# Design review: a minibinder against the flagellar assembly factor FliW

The binder covers a patch of Thalassospira FliW made of β-strands and neighboring loops, where aliphatic and aromatic side chains mix with lysines and an arginine. All structures and binding outcomes here come from computational prediction, and none has been measured.

Target sequence: MILETNIMAESQPLDEQANSVELNTRFGQLTLDRSKAISMNAKMLGFSDSSHFGLIDIPGNAKLPYKLWQSYDNENVSFIVYPYMTGNEIVDFQEIQDAATHHGVAPEDVAAVFVVKIDKHEDGKLSLSVNLQAPIIIDTAKQTAWQHIFPHNKYPVDFAL

Starting binder, 63 residues: SFWKELRERAAELFRKGKTYADIVKAFHKAVREANPGLGEEEMEELLLKVAVAILMVYQYENQ

Predicted starting complex, target first:
């Protein structure tokens, strides 16, 4: 009967003093703080088995304007994301705030990140773009997140950076 | 060109199981050695461009 916490039942007796998760990702080795895990149903990202994520610096270069949205549950599930920065006009932040308010998130606790995609051009060059139409909105106080879809196709799914 | 060779070599290294961090470190070392006369600011800009180019290769290989 302890099947509701499958991690504890299946993954061996856990060292209860460990507050970190060690992952060997394709970006590099990560040590994630369990207390900072953000709860998110990742079904819309195609990974219904991942339910806890972190917003983490990409190993190897902290100066990048990108971060990882890294699954705590699966070291092979990583998304490159572009964090919303105050004053950036690529999206009307009031719309992100309105969606967050509808979800009961206090205004001071709202954060957002956009999933990064790669585009290949006809000349073979690569470029990065972001999905402004479907931000991941984060309640930083409750440590929860969801992927919000703006109505009416208002924003591009492939906004060039 | 340098950027085309970088993309091809980075892709090969990813397929061999090297991590992004390891690949960036190797290219940054090679770039510093090839450009000993660059000023600090100019070198930092080049190293960032290299890190972004490798990130693009990673994302393309994993989409």
């Amino acid at each position: 009967m302890i099947l509701e916490t499958n991690i504890m039942a299946e993954s061996q007796p856990l060292d209860e003093q460990a507050n970190s998760v060690e992952l060997n990702t394709r970006f590099g080795q990560l040590t994630l703080d369990r207390s900072k895990a953000i709860s998110m149903n990742a079904k819309m990202l195609g990974f219904s088995d991942s339910s806890h994520f972190g917003l983490i610096d990409i190993p190897g270069n902290a100066k990048l304007p990108y971060k990882l949205w890294q699954s705590y549950d699966n070291e092979n599930v990583s998304f490159i994301v572009y964090p919303y920065m105050t004053g950036n006009e690529i999206v009307d932040f009031q719309e992100i705030q309105d969606a967050a308010t509808h979800h009961g998130v206090a205004p001071e606790d709202v954060a957002a990140v956009f999933v990064v995609k790669i585009d290949k051009h006809e000349d073979g060059k690569l470029s990065l773009s972001v999905n402004l139409q479907a931000p991941i909105i984060i309640d930083t106080a409750k440590q929860t997140a969801w992927q919000h879809i703006f109505p009416h196709n208002k924003y591009p799914v492939d906004f060039a950076l | 060109s340098f950027w085309k060779e970088l993309r091809e070599r980075a892709a090969e290294l990813f397929r061999k199981g090297k991590t992004y961090a390891d690949i960036v470190k190797a290219f940054h070392k090679a770039v510093r050695e090839a450009n000993p006369g660059l000023g600090e600011e100019e070198m930092e800009e080049l190293l960032l461009k290299v890190a972004v180019a490798i990130l693009m290769v990673y994302q393309y290989e994993n989409q």

At the start, binder Y20 and A21, in helix 2, form backbone hydrogen bonds with target R26 and F27. Binder helix 3 runs from target K63 and L64, across I58, Y66 and I80, to the strands carrying I118 and L126. Each variant is made from the best design so far, called the working design, and compared with it.

## L47F/N62H

Both positions lie in binder helix 3, where L47 grazes target N61 and N62 hydrogen-bonds to target R26. Predicted affinity is higher, and this variant becomes the working design.

F47 still only brushes target N61, while H62 rests against R26 without the hydrogen bond. Binder Y20, V24 and H28 gain contacts with target P59, G60 and N61, respectively, although binder Y60 loses its hydrogen bond to target K120. Closer seating of helix 2 may explain the gain, but this variant cannot separate the mutations.

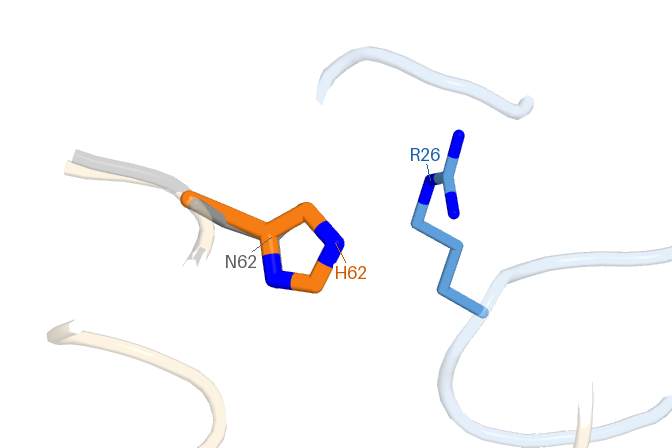
N62H beside target R26, with the old side chain in gray, the new one in orange and target residues in blue. In every panel, a dashed line is a polar contact in that particular model; the discussion ignores those that don't recur across predictions.

## E44Y/F47Y

In the working design, binder E44 lightly touches target K63, and F47 lightly touches target N61. The variant is expected to be a much weaker binder.

No reliable binding arrangement emerges. Removing a negative charge near the lysine could matter, as could the hydroxyl added at position 47.

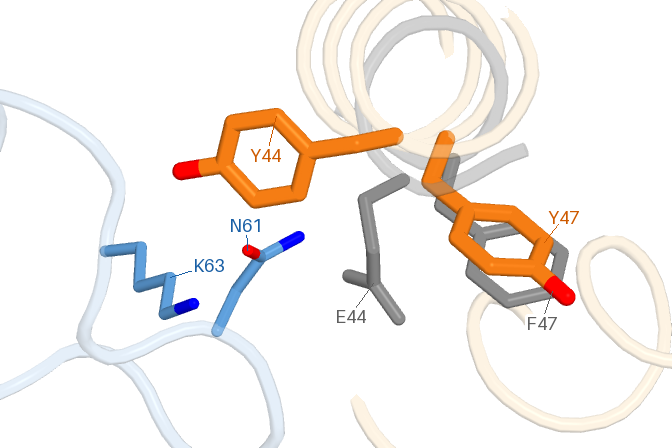
E44Y/F47Y with target N61 and K63.

## F47T/M56L

Binder F47 skims target N61, and M56, farther along helix 3, lies against target I118, L126 and L128. The predicted effect is strongly negative.

The binder has no well-defined placement. Threonine removes most of the bulk at 47 and leucine reshapes a hydrophobic contact, so either could be responsible.

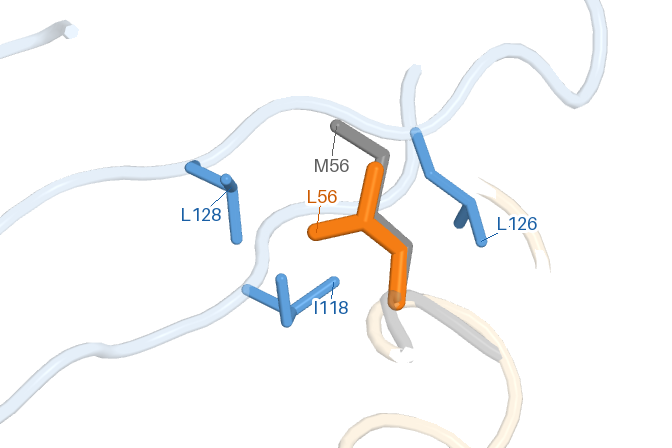
M56L, overlaid on the earlier design's pose, with target I118, L126 and L128.

## Y20V

Binder Y20 hydrogen-bonds to target R26 backbone to backbone, and also contacts F27, I58, P59 and L64. With valine, predicted affinity is far lower.

The modelled complex becomes uncertain. Valine keeps the backbone groups, so the likely problem is a side chain too short to span this hydrophobic patch.

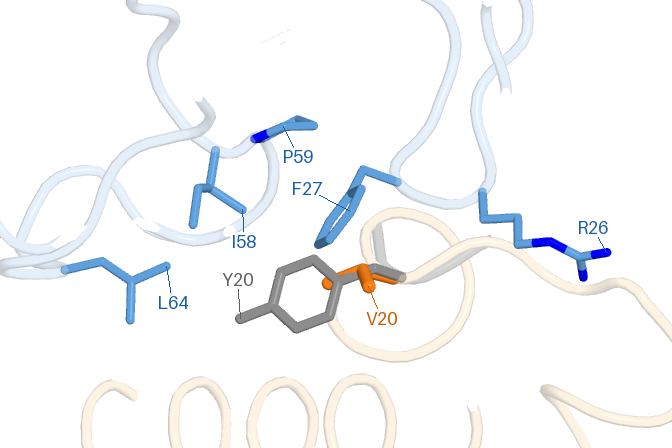
Y20V, overlaid on the earlier design's pose, with target R26, F27, I58, P59 and L64.

## F14I/L55I

Binder F14, in helix 1, just reaches target R26, while L55, in helix 3, sits against target I58, Y66 and I80. Predicted affinity drops sharply.

The binder cannot be placed reliably. Both replacements remain hydrophobic but branch next to the backbone, which suggests a shape problem at one or both sites.

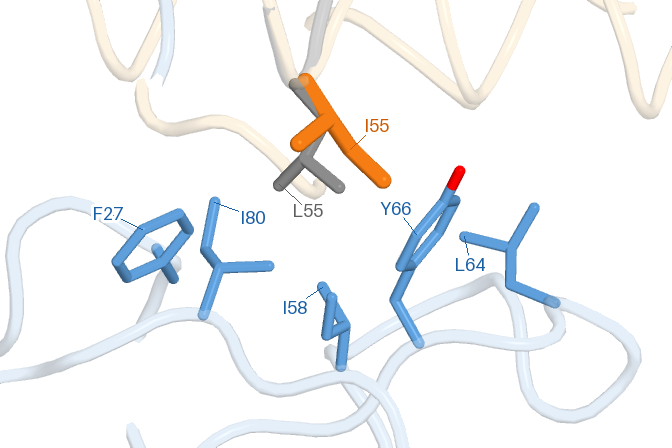
L55I with target F27, I58, L64, Y66 and I80.

## L48E

Binder L48, in helix 3, leans on target K63 and L64. A much weaker binder is expected from this mutation.

E48 only grazes target L64 and P65, and binder Y20 and V24 lose contacts with the same target loop. A carboxylate might seem suited to the nearby lysine, but no salt bridge appears, and leucine's nonpolar surface is probably more useful.

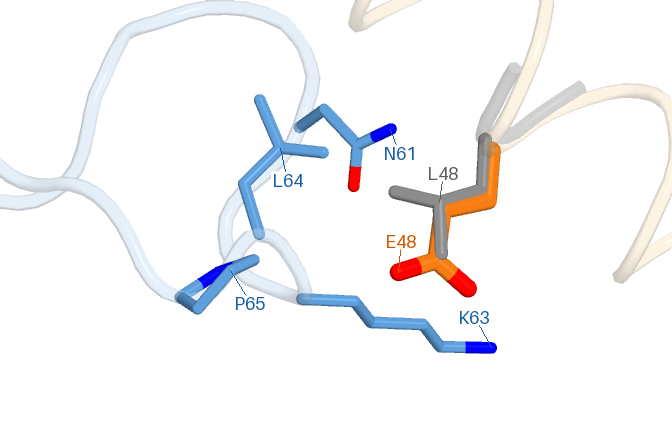
L48E with target N61, K63, L64 and P65.

## F47L

This mutation returns binder F47, in marginal contact with target N61, to leucine while keeping H62. Predicted affinity is lower.

Leucine touches target N61 just as lightly, but the contacts of binder Y20, V24 and H28 with target P59, G60 and N61 disappear. This isolates a contribution from F47, which probably acts indirectly by positioning helix 2.

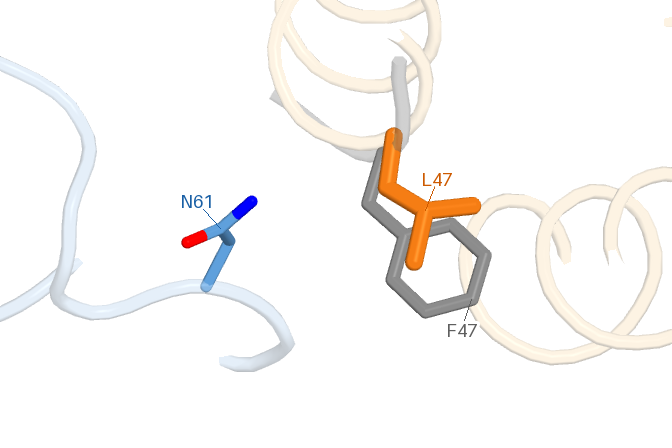
F47L beside target N61.

## V52A

Binder V52, in helix 3, makes glancing contact with target L64, Y66 and L128. The predicted effect is large and negative.

Alanine retains only a faint touch on target L64, and binder Y20 and V24 lose contacts with that loop. Valine may fill space between the target's loop and strand, despite its light contacts.

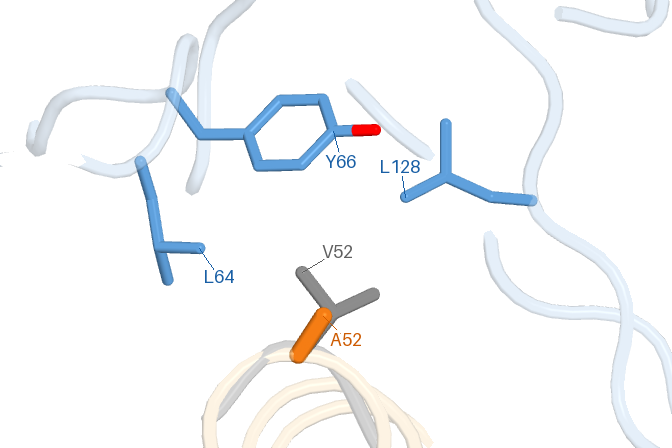
V52A with target L64, Y66 and L128.

## R7Q

From helix 1, binder R7 hydrogen-bonds to the backbone of target G124 and lies against L126. The variant is expected to be a weaker binder.

Glutamine preserves both interactions. Elsewhere, gains such as a hydrogen bond from binder Y58 to the target R26 backbone accompany losses at target N61 and L64. The contacts offer no clear explanation.

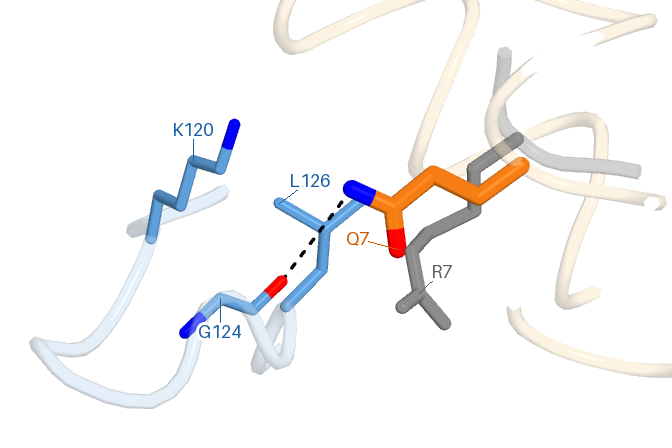
R7Q with target K120, G124 and L126.

## A51V

Binder A51, in helix 3, nestles against target N61 and L64. Predicted affinity is much lower with valine.

No dependable complex is obtained. The helix probably passes too close to this loop to accommodate the extra methyl groups.

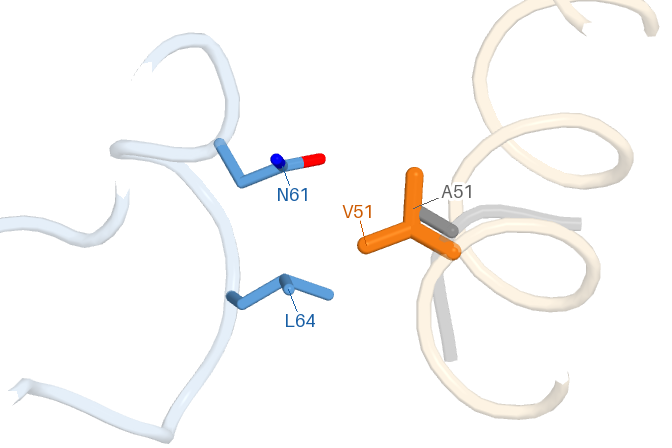
A51V with target N61 and L64.

## E44Q

Binder E44 has only slight contact with target K63, and glutamine removes its charge at nearly the same size. The predicted effect is strongly negative.

Q44 keeps that slight contact, but binder Y20, V24 and H28 lose contacts with target L64, G60 and N61. Attraction to the lysine, a salt bridge in the starting design, may help hold this loop even without close contact.

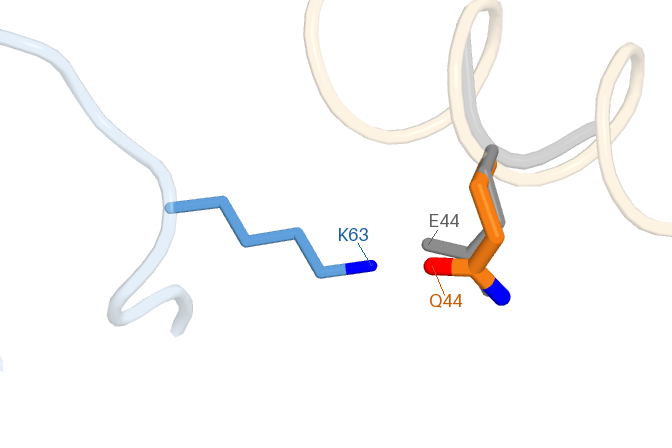
E44Q beside target K63.

## Y58E/Y60W

In binder helix 3, Y58 covers target R26, F27 and I80, and Y60 meets target K120 and L126. This pair is expected to make a far weaker binder.

The binding mode is unresolved. Glutamate could pair with the arginine but gives up aromatic contact with the hydrophobic residues, while tryptophan may crowd its site. Their effects cannot be separated.

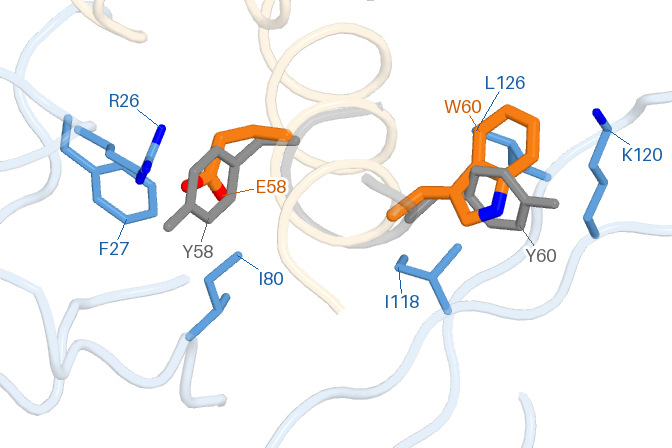
Y58E/Y60W, overlaid on the earlier design's pose, with target R26, F27, I80, I118, K120 and L126.

## A21M/E44L

Binder A21 forms a backbone hydrogen bond with target F27 and touches P59, while E44 sits at the edge of target K63. Predicted affinity falls steeply.

The prediction yields no trustworthy placement. Methionine may crowd the backbone pairing, but E44Q suggests that losing the charge at 44 could be enough.

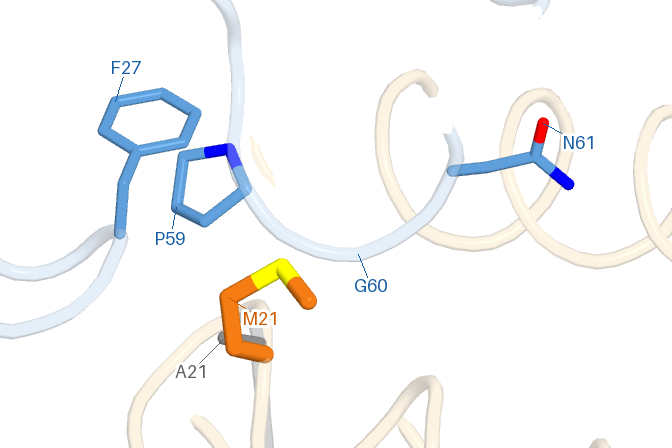
A21M, overlaid on the earlier design's pose, with target F27, P59, G60 and N61.

## A21R/Q63I

Binder A21 lies between target F27 and P59, and the binder's terminal Q63 touches target I118 and hydrogen-bonds to its backbone. The predicted effect is heavily negative.

The binder's position is again uncertain. Arginine may be too large for the site, and isoleucine has no side-chain hydrogen-bonding group. Neither mutation is tested alone.

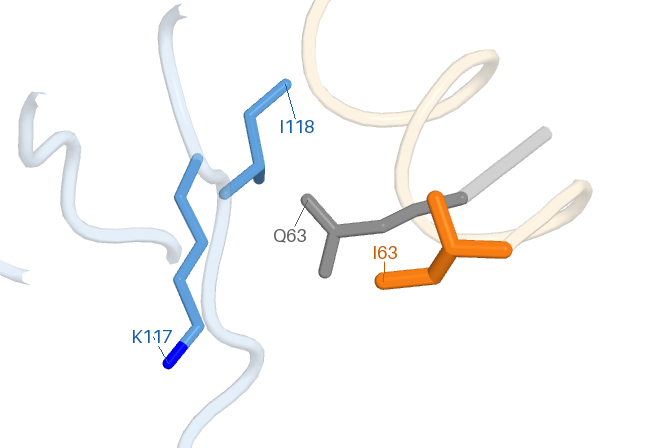
Q63I with target K117 and I118.

## L55F

Binder L55 occupies the hydrophobic patch of target I58, Y66 and I80. With phenylalanine, a much weaker binder is expected.

No convincing arrangement is found. The rigid ring probably overfills a site that fits leucine, and the earlier variant containing L55I is also consistent with a strict shape requirement.

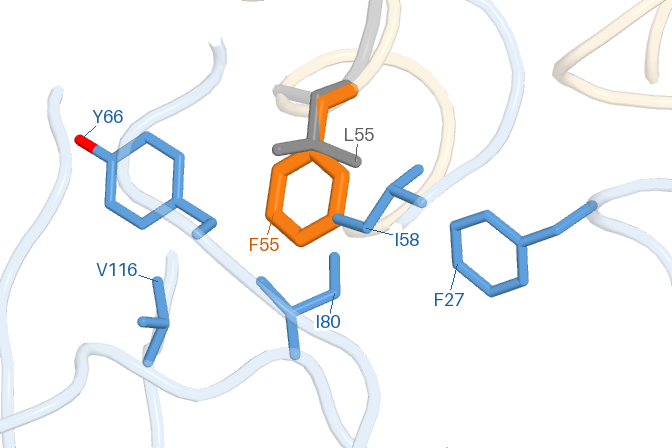
L55F, overlaid on the earlier design's pose, with target F27, I58, Y66, I80 and V116.

## F47Y/Q59D

Binder F47 brushes target N61, while Q59, in helix 3, lies along target I80 and I118 and hydrogen-bonds to the V116 backbone. Predicted affinity is far lower.

The complex is poorly defined. Aspartate is shorter, cannot donate a side-chain hydrogen bond and brings charge beside hydrophobic residues. However, F47Y also appears in another unfavorable pair, so it may contribute.

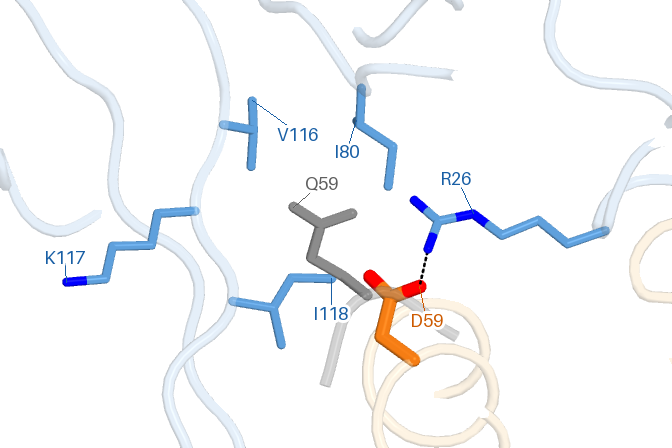
Q59D with target R26, I80, V116, K117 and I118.

## F14W

Binder F14 has just a fringe contact with target R26. The predicted effect of tryptophan here is strongly negative.

The binder gets no reliable placement, which so small a contact does little to explain. The larger ring may disturb packing within the binder.

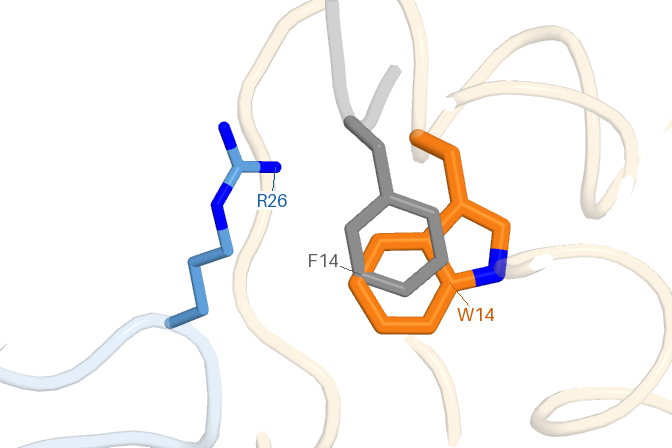
F14W beside target R26.

## M56I

Binder M56 rests on the strand surface formed by target I118, L126 and L128. The variant is expected to be a stronger binder and becomes the working design.

I56 keeps target L126 and L128 but no longer reaches I118. Binder L55 now meets target L128 and F47 gains a backbone hydrogen bond to target N61, while Y20 loses target P59. The compact side chain may let helix 3 settle closer.

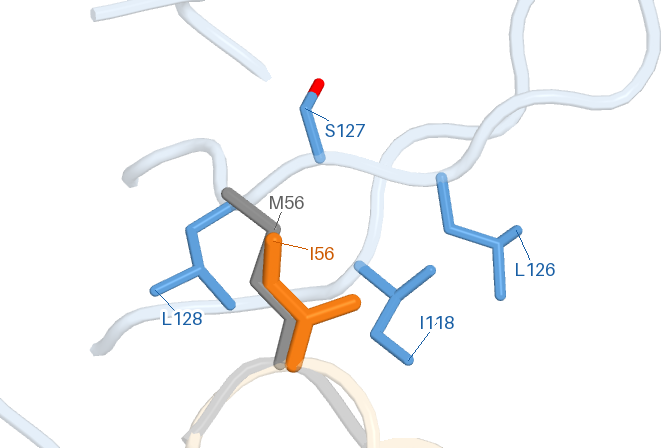
M56I with target I118, L126, S127 and L128.

## T19P/L48E

Binder T19, in the loop before helix 2, contacts target R26 and G28, and L48 contacts target K63 and L64. Predicted affinity is lower.

P19 only skims target residues 25 to 28, and E48 grazes target L64. Binder E44 regains its salt bridge with target K63, but binder V24, H28 and F47 lose their interactions with target G60 and N61. L48E is unfavorable alone in the previous working design, so proline's role is unclear.

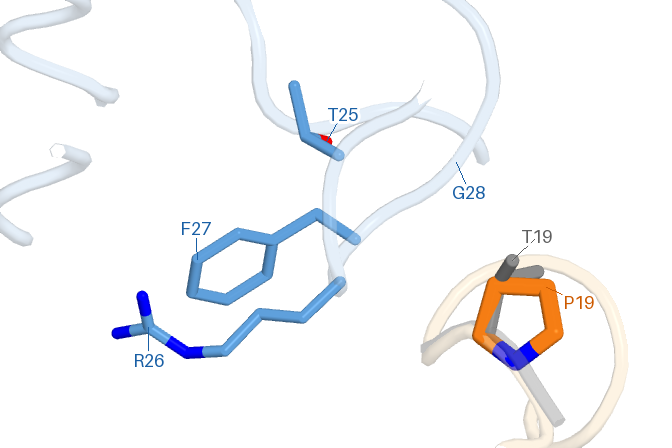
T19P with target T25, R26, F27 and G28.

## The final design

The best design is L47F/M56I/N62H. Its predicted affinity is much higher than that of the starting design, and its interface is modelled with confidence.

Final sequence: SFWKELRERAAELFRKGKTYADIVKAFHKAVREANPGLGEEEMEELFLKVAVAILIVYQYEHQ

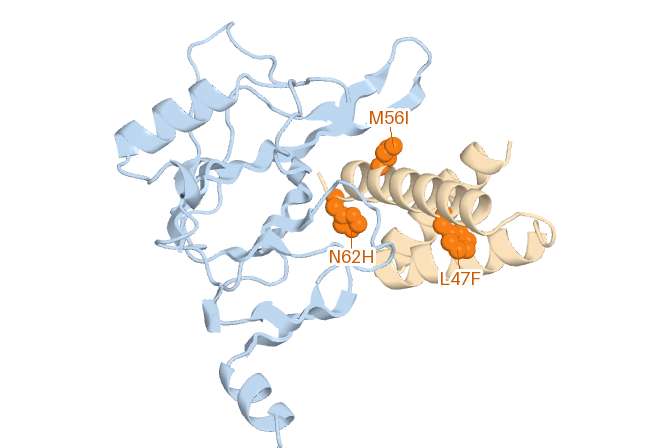
The final complex, with the target in pale blue, the binder in pale orange and side chains that differ from the start as orange spheres.

## What FliW asks of a binder

The predictions favor a closely fitted hydrophobic center: binder L55 against target I58, Y66 and I80, V52 beside it, and I56 on target L126 and L128. Binder Y20 supplies a large aromatic surface over target F27, I58 and L64 and, with A21, pairs its backbone with the target's.

Along the target loop from P59 to L64, they favor phenylalanine at binder position 47, leucine at 48, a small alanine at 51 and a negative charge at 44. In helix 1, R7 and F14 fare better than their replacements. Binder A21, Y58, Q59, Y60 and Q63 are sensible to keep, as is H62, though none is changed in isolation.

The changes to avoid, by these predictions, are extra bulk at binder positions 14, 51 and 55, smaller side chains at 20 and 52, an acid at 48 and loss of charge at 44. A light contact does not mean a position is free to change, since mutations at 44, 47 and 52 all alter how helix 2 meets the target in the modelled complex.